The target is a 2-iminobutanoate/2-iminopropanoate deaminase-like protein from Astigmata.

Target sequence: MSIIFLRNFIQKSSNFYPFRRNFQILINEKMSPRRILSTPLAPMPIGPYSQAVQVGNQIYLSGQLGMNVRTGELLTESIQAEARQAFNNMKAVVESGGARMSDIVKLTIFIRDFNDFPAINDVMKEFFQSPFPARSTIGVQSLPKNARIELECIAVIE

Starting nanobody, numbered sequentially along the chain: QLQLVESGGGLVQPGGSLRLSCEASGFISRILYTGWYRQAPGKQRELVAFINDFGSTYYADSVKGRFTISRDNAKNTVYLQMNSLRPEDTAIYYCAAAEEIGGYNEQYWGKGTPVTVSS

Co-folded model of the target and the binder:
Amino acid sequence: MSIIFLRNFIQKSSNFYPFRRNFQILINEKMSPRRILSTPLAPMPIGPYSQAVQVGNQIYLSGQLGMNVRTGELLTESIQAEARQAFNNMKAVVESGGARMSDIVKLTIFIRDFNDFPAINDVMKEFFQSPFPARSTIGVQSLPKNARIELECIAVIE
Amino acid sequence: QLQLVESGGGLVQPGGSLRLSCEASGFISRILYTGWYRQAPGKQRELVAFINDFGSTYYADSVKGRFTISRDNAKNTVYLQMNSLRPEDTAIYYCAAAEEIGGYNEQYWGKGTPVTVSS
């Protein structure tokens, strides 16, 4: 049914002027502006970035470090503690957009030492169940605050 | 610049109620969330509750079922209704808000309002 036909039908039913205006809004809202996500349950940005940006049903997260939310200090007592905190920070941001961890479709893990890979996998299983997200794990020379792990992800709400 | 002013604190007996208000003023762009934090003597500041720009709310486990956060957009004010107060709720309560300005997120703090729960 063409937009012109629907528009003319509404015009002839003049009692529904608000309906005509609302219909036009509905047709145009496919290109909704992006939404900036921010939650105090994850570390605040320390530079020109957002914790996440949501566009439609897609949520794009900035990298998360294993930082304590209240102090901003990295948990360095073990790779497991640091990784678990990074996953918890990522979880808080994902949830601020109304998504769940199971809505993550792509996870990227940056690490400094591949010897940590088995421990990081074990920690990841605390937050995910099959089917697992698509994943890349990348060795890097350094991360902010001398972190051992950084996480970023993309979530899609169905 | 966004300014936050808390009010409604005071002395109350255990089991009593208080309503805190956080009024935002000045130049206001887009507030992403407004939250209540508290700091008891000798302790670290902790998040109590927040409400985001979608209307979604969060409560710390220690206050769930007793505290309610709400927002009046016409008055640029966020409220914290505190019921069934306990001596452990004694603290300075701070309002904080995150604002998006020109692509940057900035967090602003009020000066705090003291709450004392005792006989």

All structures and effects on binding are computed rather than measured, each outcome reflecting how a structure prediction model judges the interface.

The first mutant, Y33K, is expected to be a much weaker binder than the starting design. Y33, in the nanobody's CDR1, rests against S38, T39, P40 and M44 of the target. Lysine replaces its broad ring with a flexible, charged chain, probably a poor match for these uncharged residues, and the mutant cannot be placed reliably on the target. The starting design remains the running best.

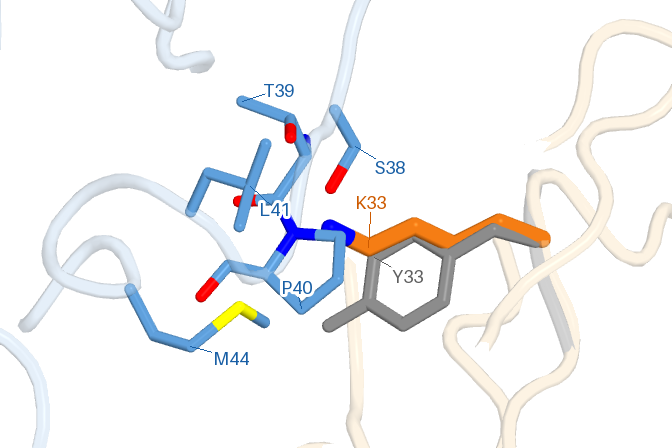
Y33K is laid onto the earlier pose beside target S38, T39, P40, L41 and M44, with the old side chain gray, the new one orange and target residues blue. Throughout, dashed lines are the polar contacts of just the one model drawn; the text goes by what most predictions agree on, which may be fewer bonds.

F50I, in CDR2, brings a large predicted loss. The phenylalanine lies against target P40 and L41, whereas with isoleucine the model finds no dependable arrangement of the complex. Both side chains are hydrophobic, which suggests that the size or flat shape of the ring matters as well. F50 stays.

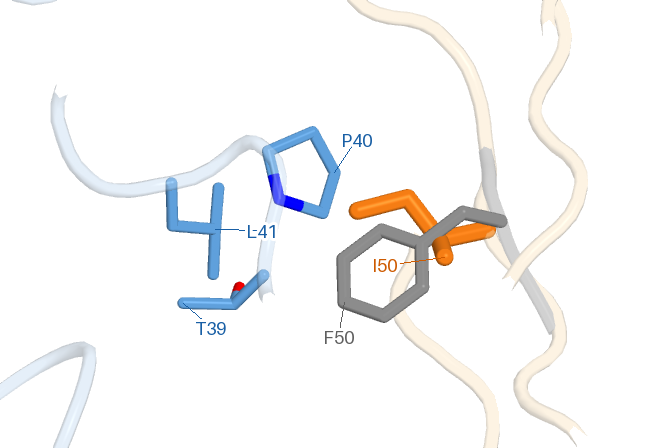
F50I is overlaid on the earlier pose, with target T39, P40 and L41.

With A98S, in CDR3, predicted affinity is essentially unchanged. Alanine only grazes target S38 and M44, while serine forms a hydrogen bond to S38. A hydroxyl must give up bonds to water to enter an interface, so the new bond may merely repay that cost. The mutation is not carried forward.

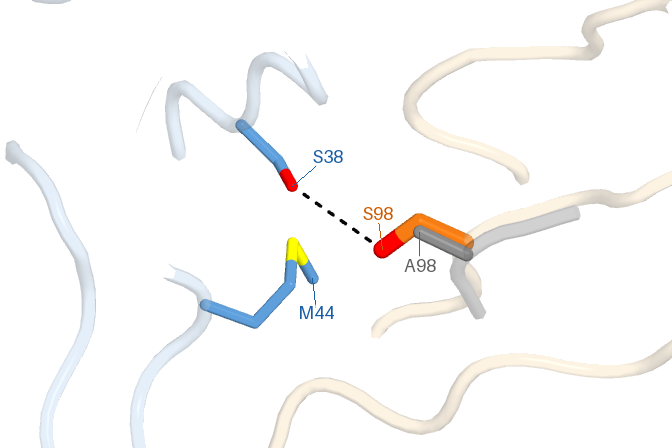
A98S is shown with target S38 and M44.

The CDR3 mutant N105Y is a poorer predicted binder. Asparagine sits against target P45, and the much larger tyrosine may be hard to fit in the same space. Its own contacts are uncertain, because the mutant has no reliable modelled position, and it is set aside.

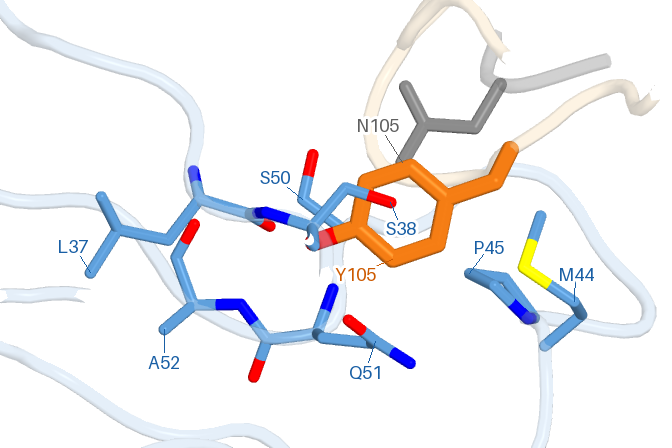
N105Y is laid onto the earlier pose among target L37, S38, M44, P45, S50, Q51 and A52.

F50L/F54W changes two CDR2 residues, and predicted affinity is lower. In the running best, F50 covers target P40 and L41, and F54 lies along target R35 and L37. The mutant removes one ring and enlarges the other, leaving the binding geometry uncertain. Loss of the ring at 50 would fit the F50I result, but either mutation could be responsible, and neither is kept.

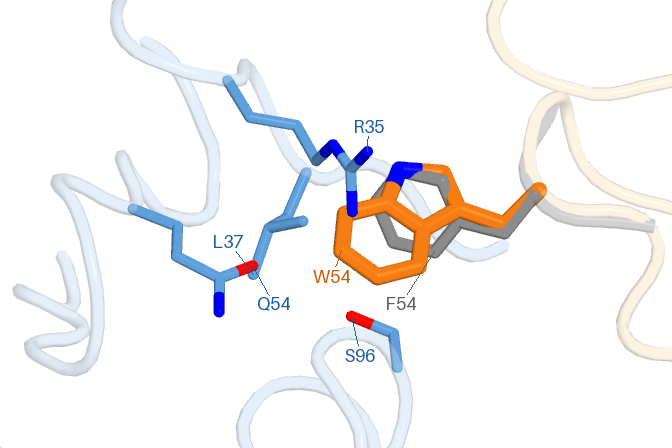
F54W is overlaid on the earlier pose near target R35, L37, Q54 and S96.

N105A gives a predicted gain. Alanine gives up the packing against target P45 and only brushes target I36 and S38, but the nanobody shifts. Its R30 now lies against target R35 and hydrogen-bonds to the backbone of target I36, its E100 also meets I36, and its L47 leaves target L41. The benefit plausibly comes from this repositioning, since alanine itself touches so little. N105A becomes the running best.

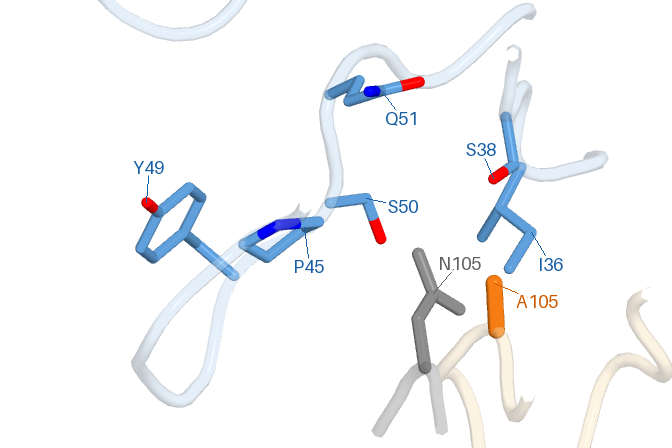
N105A is shown with target I36, S38, P45, Y49, S50 and Q51.

On this background, R30K in CDR1 makes no appreciable difference to predicted affinity. Lysine loses arginine's packing against target R35 and its hydrogen bond to target I36, while still holding a positive charge near that of R35. A hydrogen bond from binder N52 to the backbone of target S96 also disappears. These contacts appear to add little on balance, and R30 is retained.

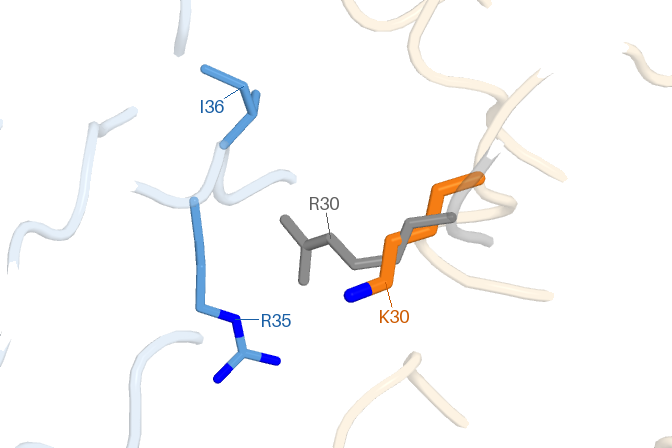
R30K appears beside target R35 and I36.

D53S/A98S is expected to bind about as well as the running best. In CDR2, D53 loses its salt bridge to target R35, and the serine finds no lasting partner. In CDR3, S98 just reaches target S38, where alanine has no steady contact. Binder N52 and F54 also lose their contacts with target S96 and L37, respectively. Since A98S alone is neutral in the starting design, the salt bridge seems dispensable. Neither mutation is adopted.

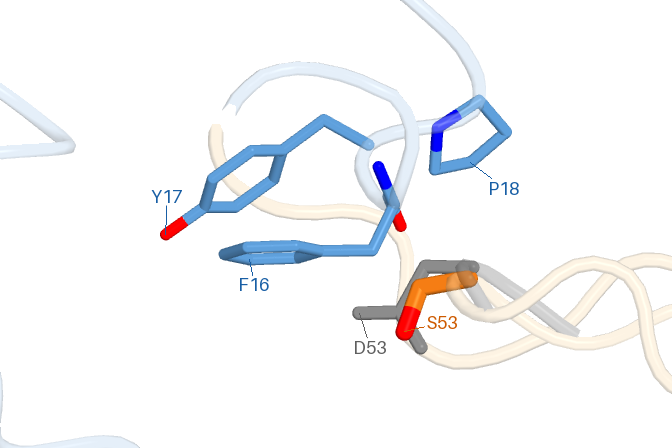
D53S is shown with the old binder laid onto the new pose, near target F16, Y17 and P18.

R30W/Y33M, both in CDR1, is a far poorer predicted binder. It removes the arginine that contacts target R35 and I36 together with the ring that covers target S38, T39 and P40, and no trustworthy complex emerges. The Y33K result casts suspicion on the missing ring, although a bulky tryptophan at 30 could also contribute. The running best is unchanged.

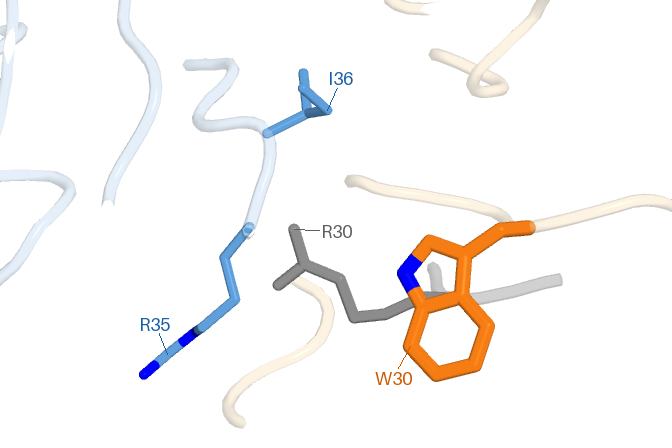
R30W is shown with target R35 and I36.

Y33W is expected to be a stronger binder. Tyrosine packs against target S38, T39 and P40; tryptophan keeps the packing with S38 and P40 and adds a hydrogen bond to S38. Its indole offers a broad face and an NH donor, a combination that seems suited to a proline near a serine. As the nanobody shifts, framework Q44 reaches target R70, while binder R30 and N52 lose their hydrogen bonds to the target backbone. Y33W joins N105A in the running best.

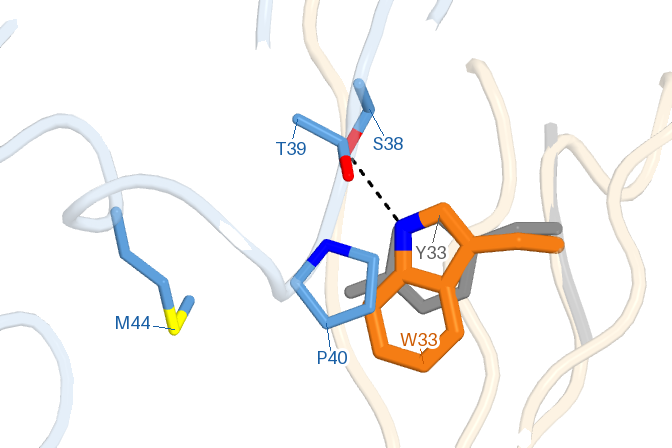
Y33W is shown against target S38, T39, P40 and M44.

Q107F, in CDR3, leaves predicted affinity about where it is. Glutamine contacts target M44, and phenylalanine extends this packing to P45. The binder moves, however, and its G103 loses a backbone hydrogen bond to target S50, so the two changes may cancel. The mutation is not kept.

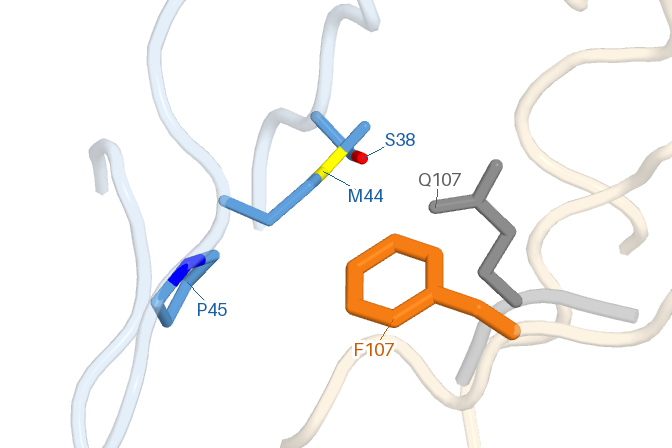
Q107F appears with target S38, M44 and P45.

For W33I, predicted affinity is much lower. Isoleucine has neither the flat surface that tryptophan presents to target S38 and P40 nor a side-chain donor for S38, and the mutant cannot be positioned with confidence. As at binder position 50, hydrophobicity alone appears insufficient. W33 stays.

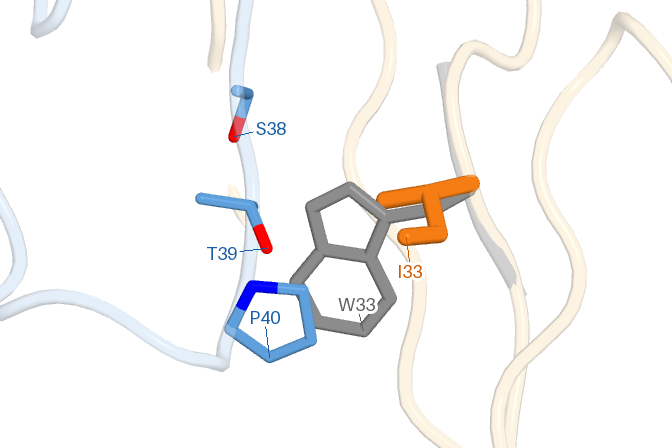
W33I is laid onto the earlier pose beside target S38, T39 and P40.

The CDR3 pair A105Q/Q107M makes a better predicted binder. Where alanine only skims target I36 and S38, Q105 hydrogen-bonds to S38 and packs against P45. M107 touches target M44 more lightly than glutamine does. The pose adjusts, bringing binder L47 onto target L41 and binder Y104 onto target G47. Target R35 loses both the nearby like charge of binder R30 and its salt bridge with binder D53, and binder F54 leaves target G97. The contacts point toward Q105, but this mutant cannot separate the two mutations. Both enter the running best, alongside W33.

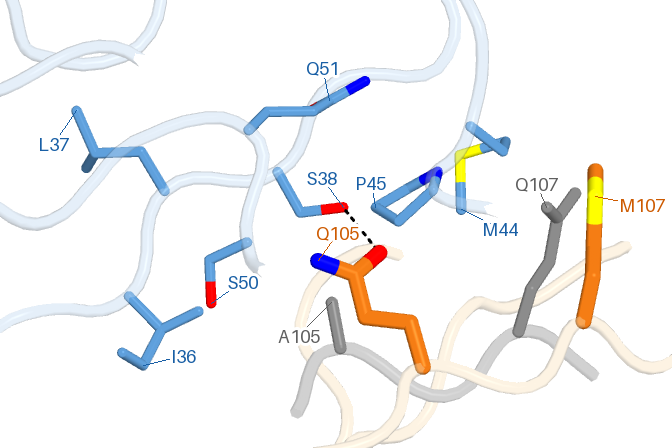
A105Q/Q107M is shown with target I36, L37, S38, M44, P45, S50 and Q51.

Q105S produces a predicted loss. Serine makes only glancing contact with target S38, M44 and P45, without glutamine's hydrogen bond. Binder L47 and Y104 withdraw from target L41 and G47, and new contacts from binder F54 and E100 to target G97 and I36 do not compensate. With M107 held constant, this supports a contribution from Q105, probably because it is long enough to reach both S38 and P45. Glutamine is retained.

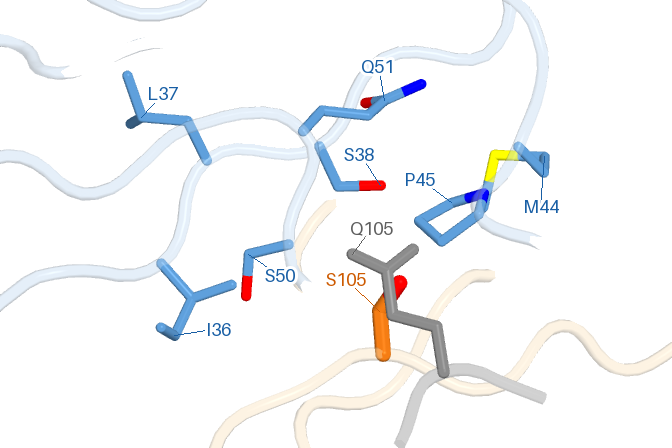
Q105S appears among target I36, L37, S38, M44, P45, S50 and Q51.

W33N/Q105N is expected to be a far weaker binder. Both original residues hydrogen-bond to target S38, with W33 also covering target T39 and P40, and Q105 meeting target P45. Asparagine can form hydrogen bonds too, but lacks the surface of one and the reach of the other. The modelled complex is too uncertain to read, and the loss cannot be divided between the mutations. Both are dropped.

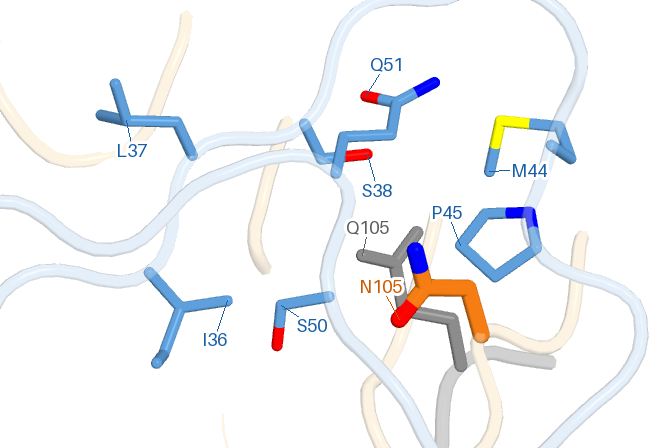
Q105N is shown with target I36, L37, S38, M44, P45, S50 and Q51.

W33Y/S56E results in a large predicted loss. Tyrosine still covers target S38, T39 and P40, but lacks the hydrogen bond to S38. In CDR2, E56 forms a salt bridge with target R35 where serine has no stable contact, and the shifted pose brings binder Q105 against target M44. Giving up tryptophan probably costs something, yet the contacts do not explain so large a drop, and E56 may share the responsibility despite its salt bridge. The running best stands.

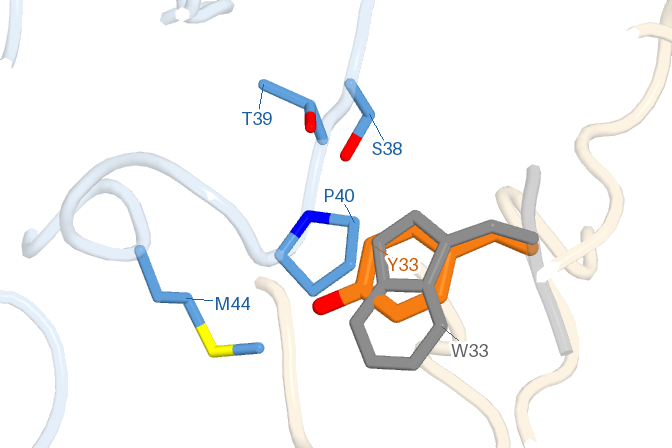
W33Y is shown beside target S38, T39, P40 and M44.

Predicted affinity holds roughly level with E99Q/I101V. Neither CDR3 position makes a persistent contact with the target before or after mutation, which may be why removing a charge and trimming a side chain matter so little. The pair is not carried forward.

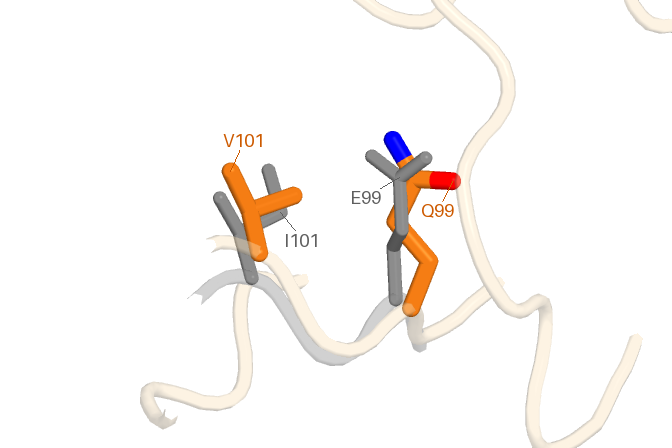
E99Q/I101V is shown with the old binder laid onto the new pose and no target residue close enough to draw.

Y58I, in CDR2, is a poorer predicted binder. Both side chains pack against target L41, and the altered pose even adds a contact from binder F50 to target T39 and a hydrogen bond from binder N52 to the backbone of target S96. The contacts therefore do not account for the loss, though the ring may fit L41 better. Y58 stays.

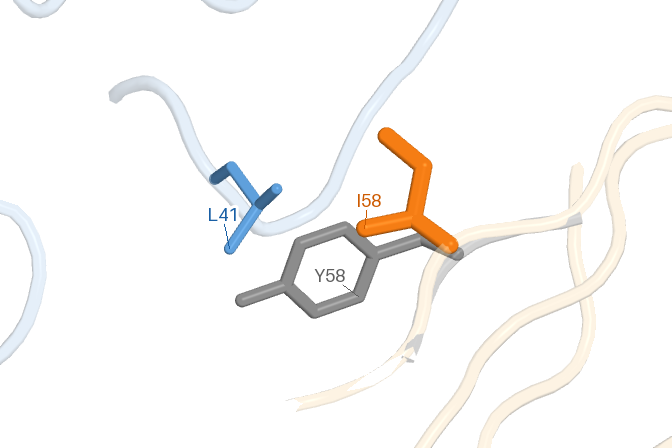
Y58I appears beside target L41, with the old binder laid onto the new pose.

The best design overall carries Y33W/N105Q/Q107M relative to the start. It is a far better predicted binder than the starting nanobody, and its interface is modelled with confidence.

Final sequence: QLQLVESGGGLVQPGGSLRLSCEASGFISRILWTGWYRQAPGKQRELVAFINDFGSTYYADSVKGRFTISRDNAKNTVYLQMNSLRPEDTAIYYCAAAEEIGGYQEMYWGKGTPVTVSS

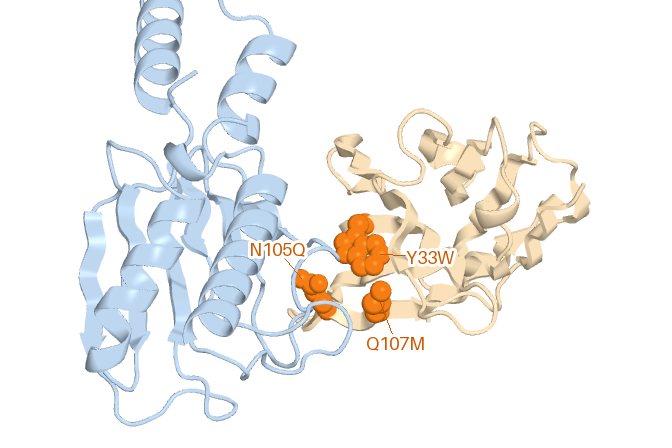
The final complex is shown with the target pale blue, the binder pale orange and the side chains that differ from the start as orange spheres.

The predictions favor a binder that covers the target's loop from S38 to L41 with aromatic side chains and offers hydrogen bonds to S38. At binder position 33, tryptophan does both and is preferred to tyrosine. They also favor phenylalanine at 50, against target P40 and L41, and tyrosine at 58, against L41. At 105, glutamine spans target S38 and P45 and fares better than serine, although length is no simple guide, since alanine outperforms asparagine. Around this core, binder L32, L47 and F54 meet target S38, P40/L41 and R35/L37, while binder Y104 and Q44 reach target G47/P48 and R70. None of these surrounding positions is tested alone.

The predictions disfavor replacing the rings at 33, 50 or 58 with nonaromatic side chains, even hydrophobic ones, and placing a bulky tyrosine at 105. They show no clear reward for salt bridges to target R35, an extra hydrogen bond from binder position 98 or a ring at 107, so an added contact is not enough by itself to raise predicted affinity.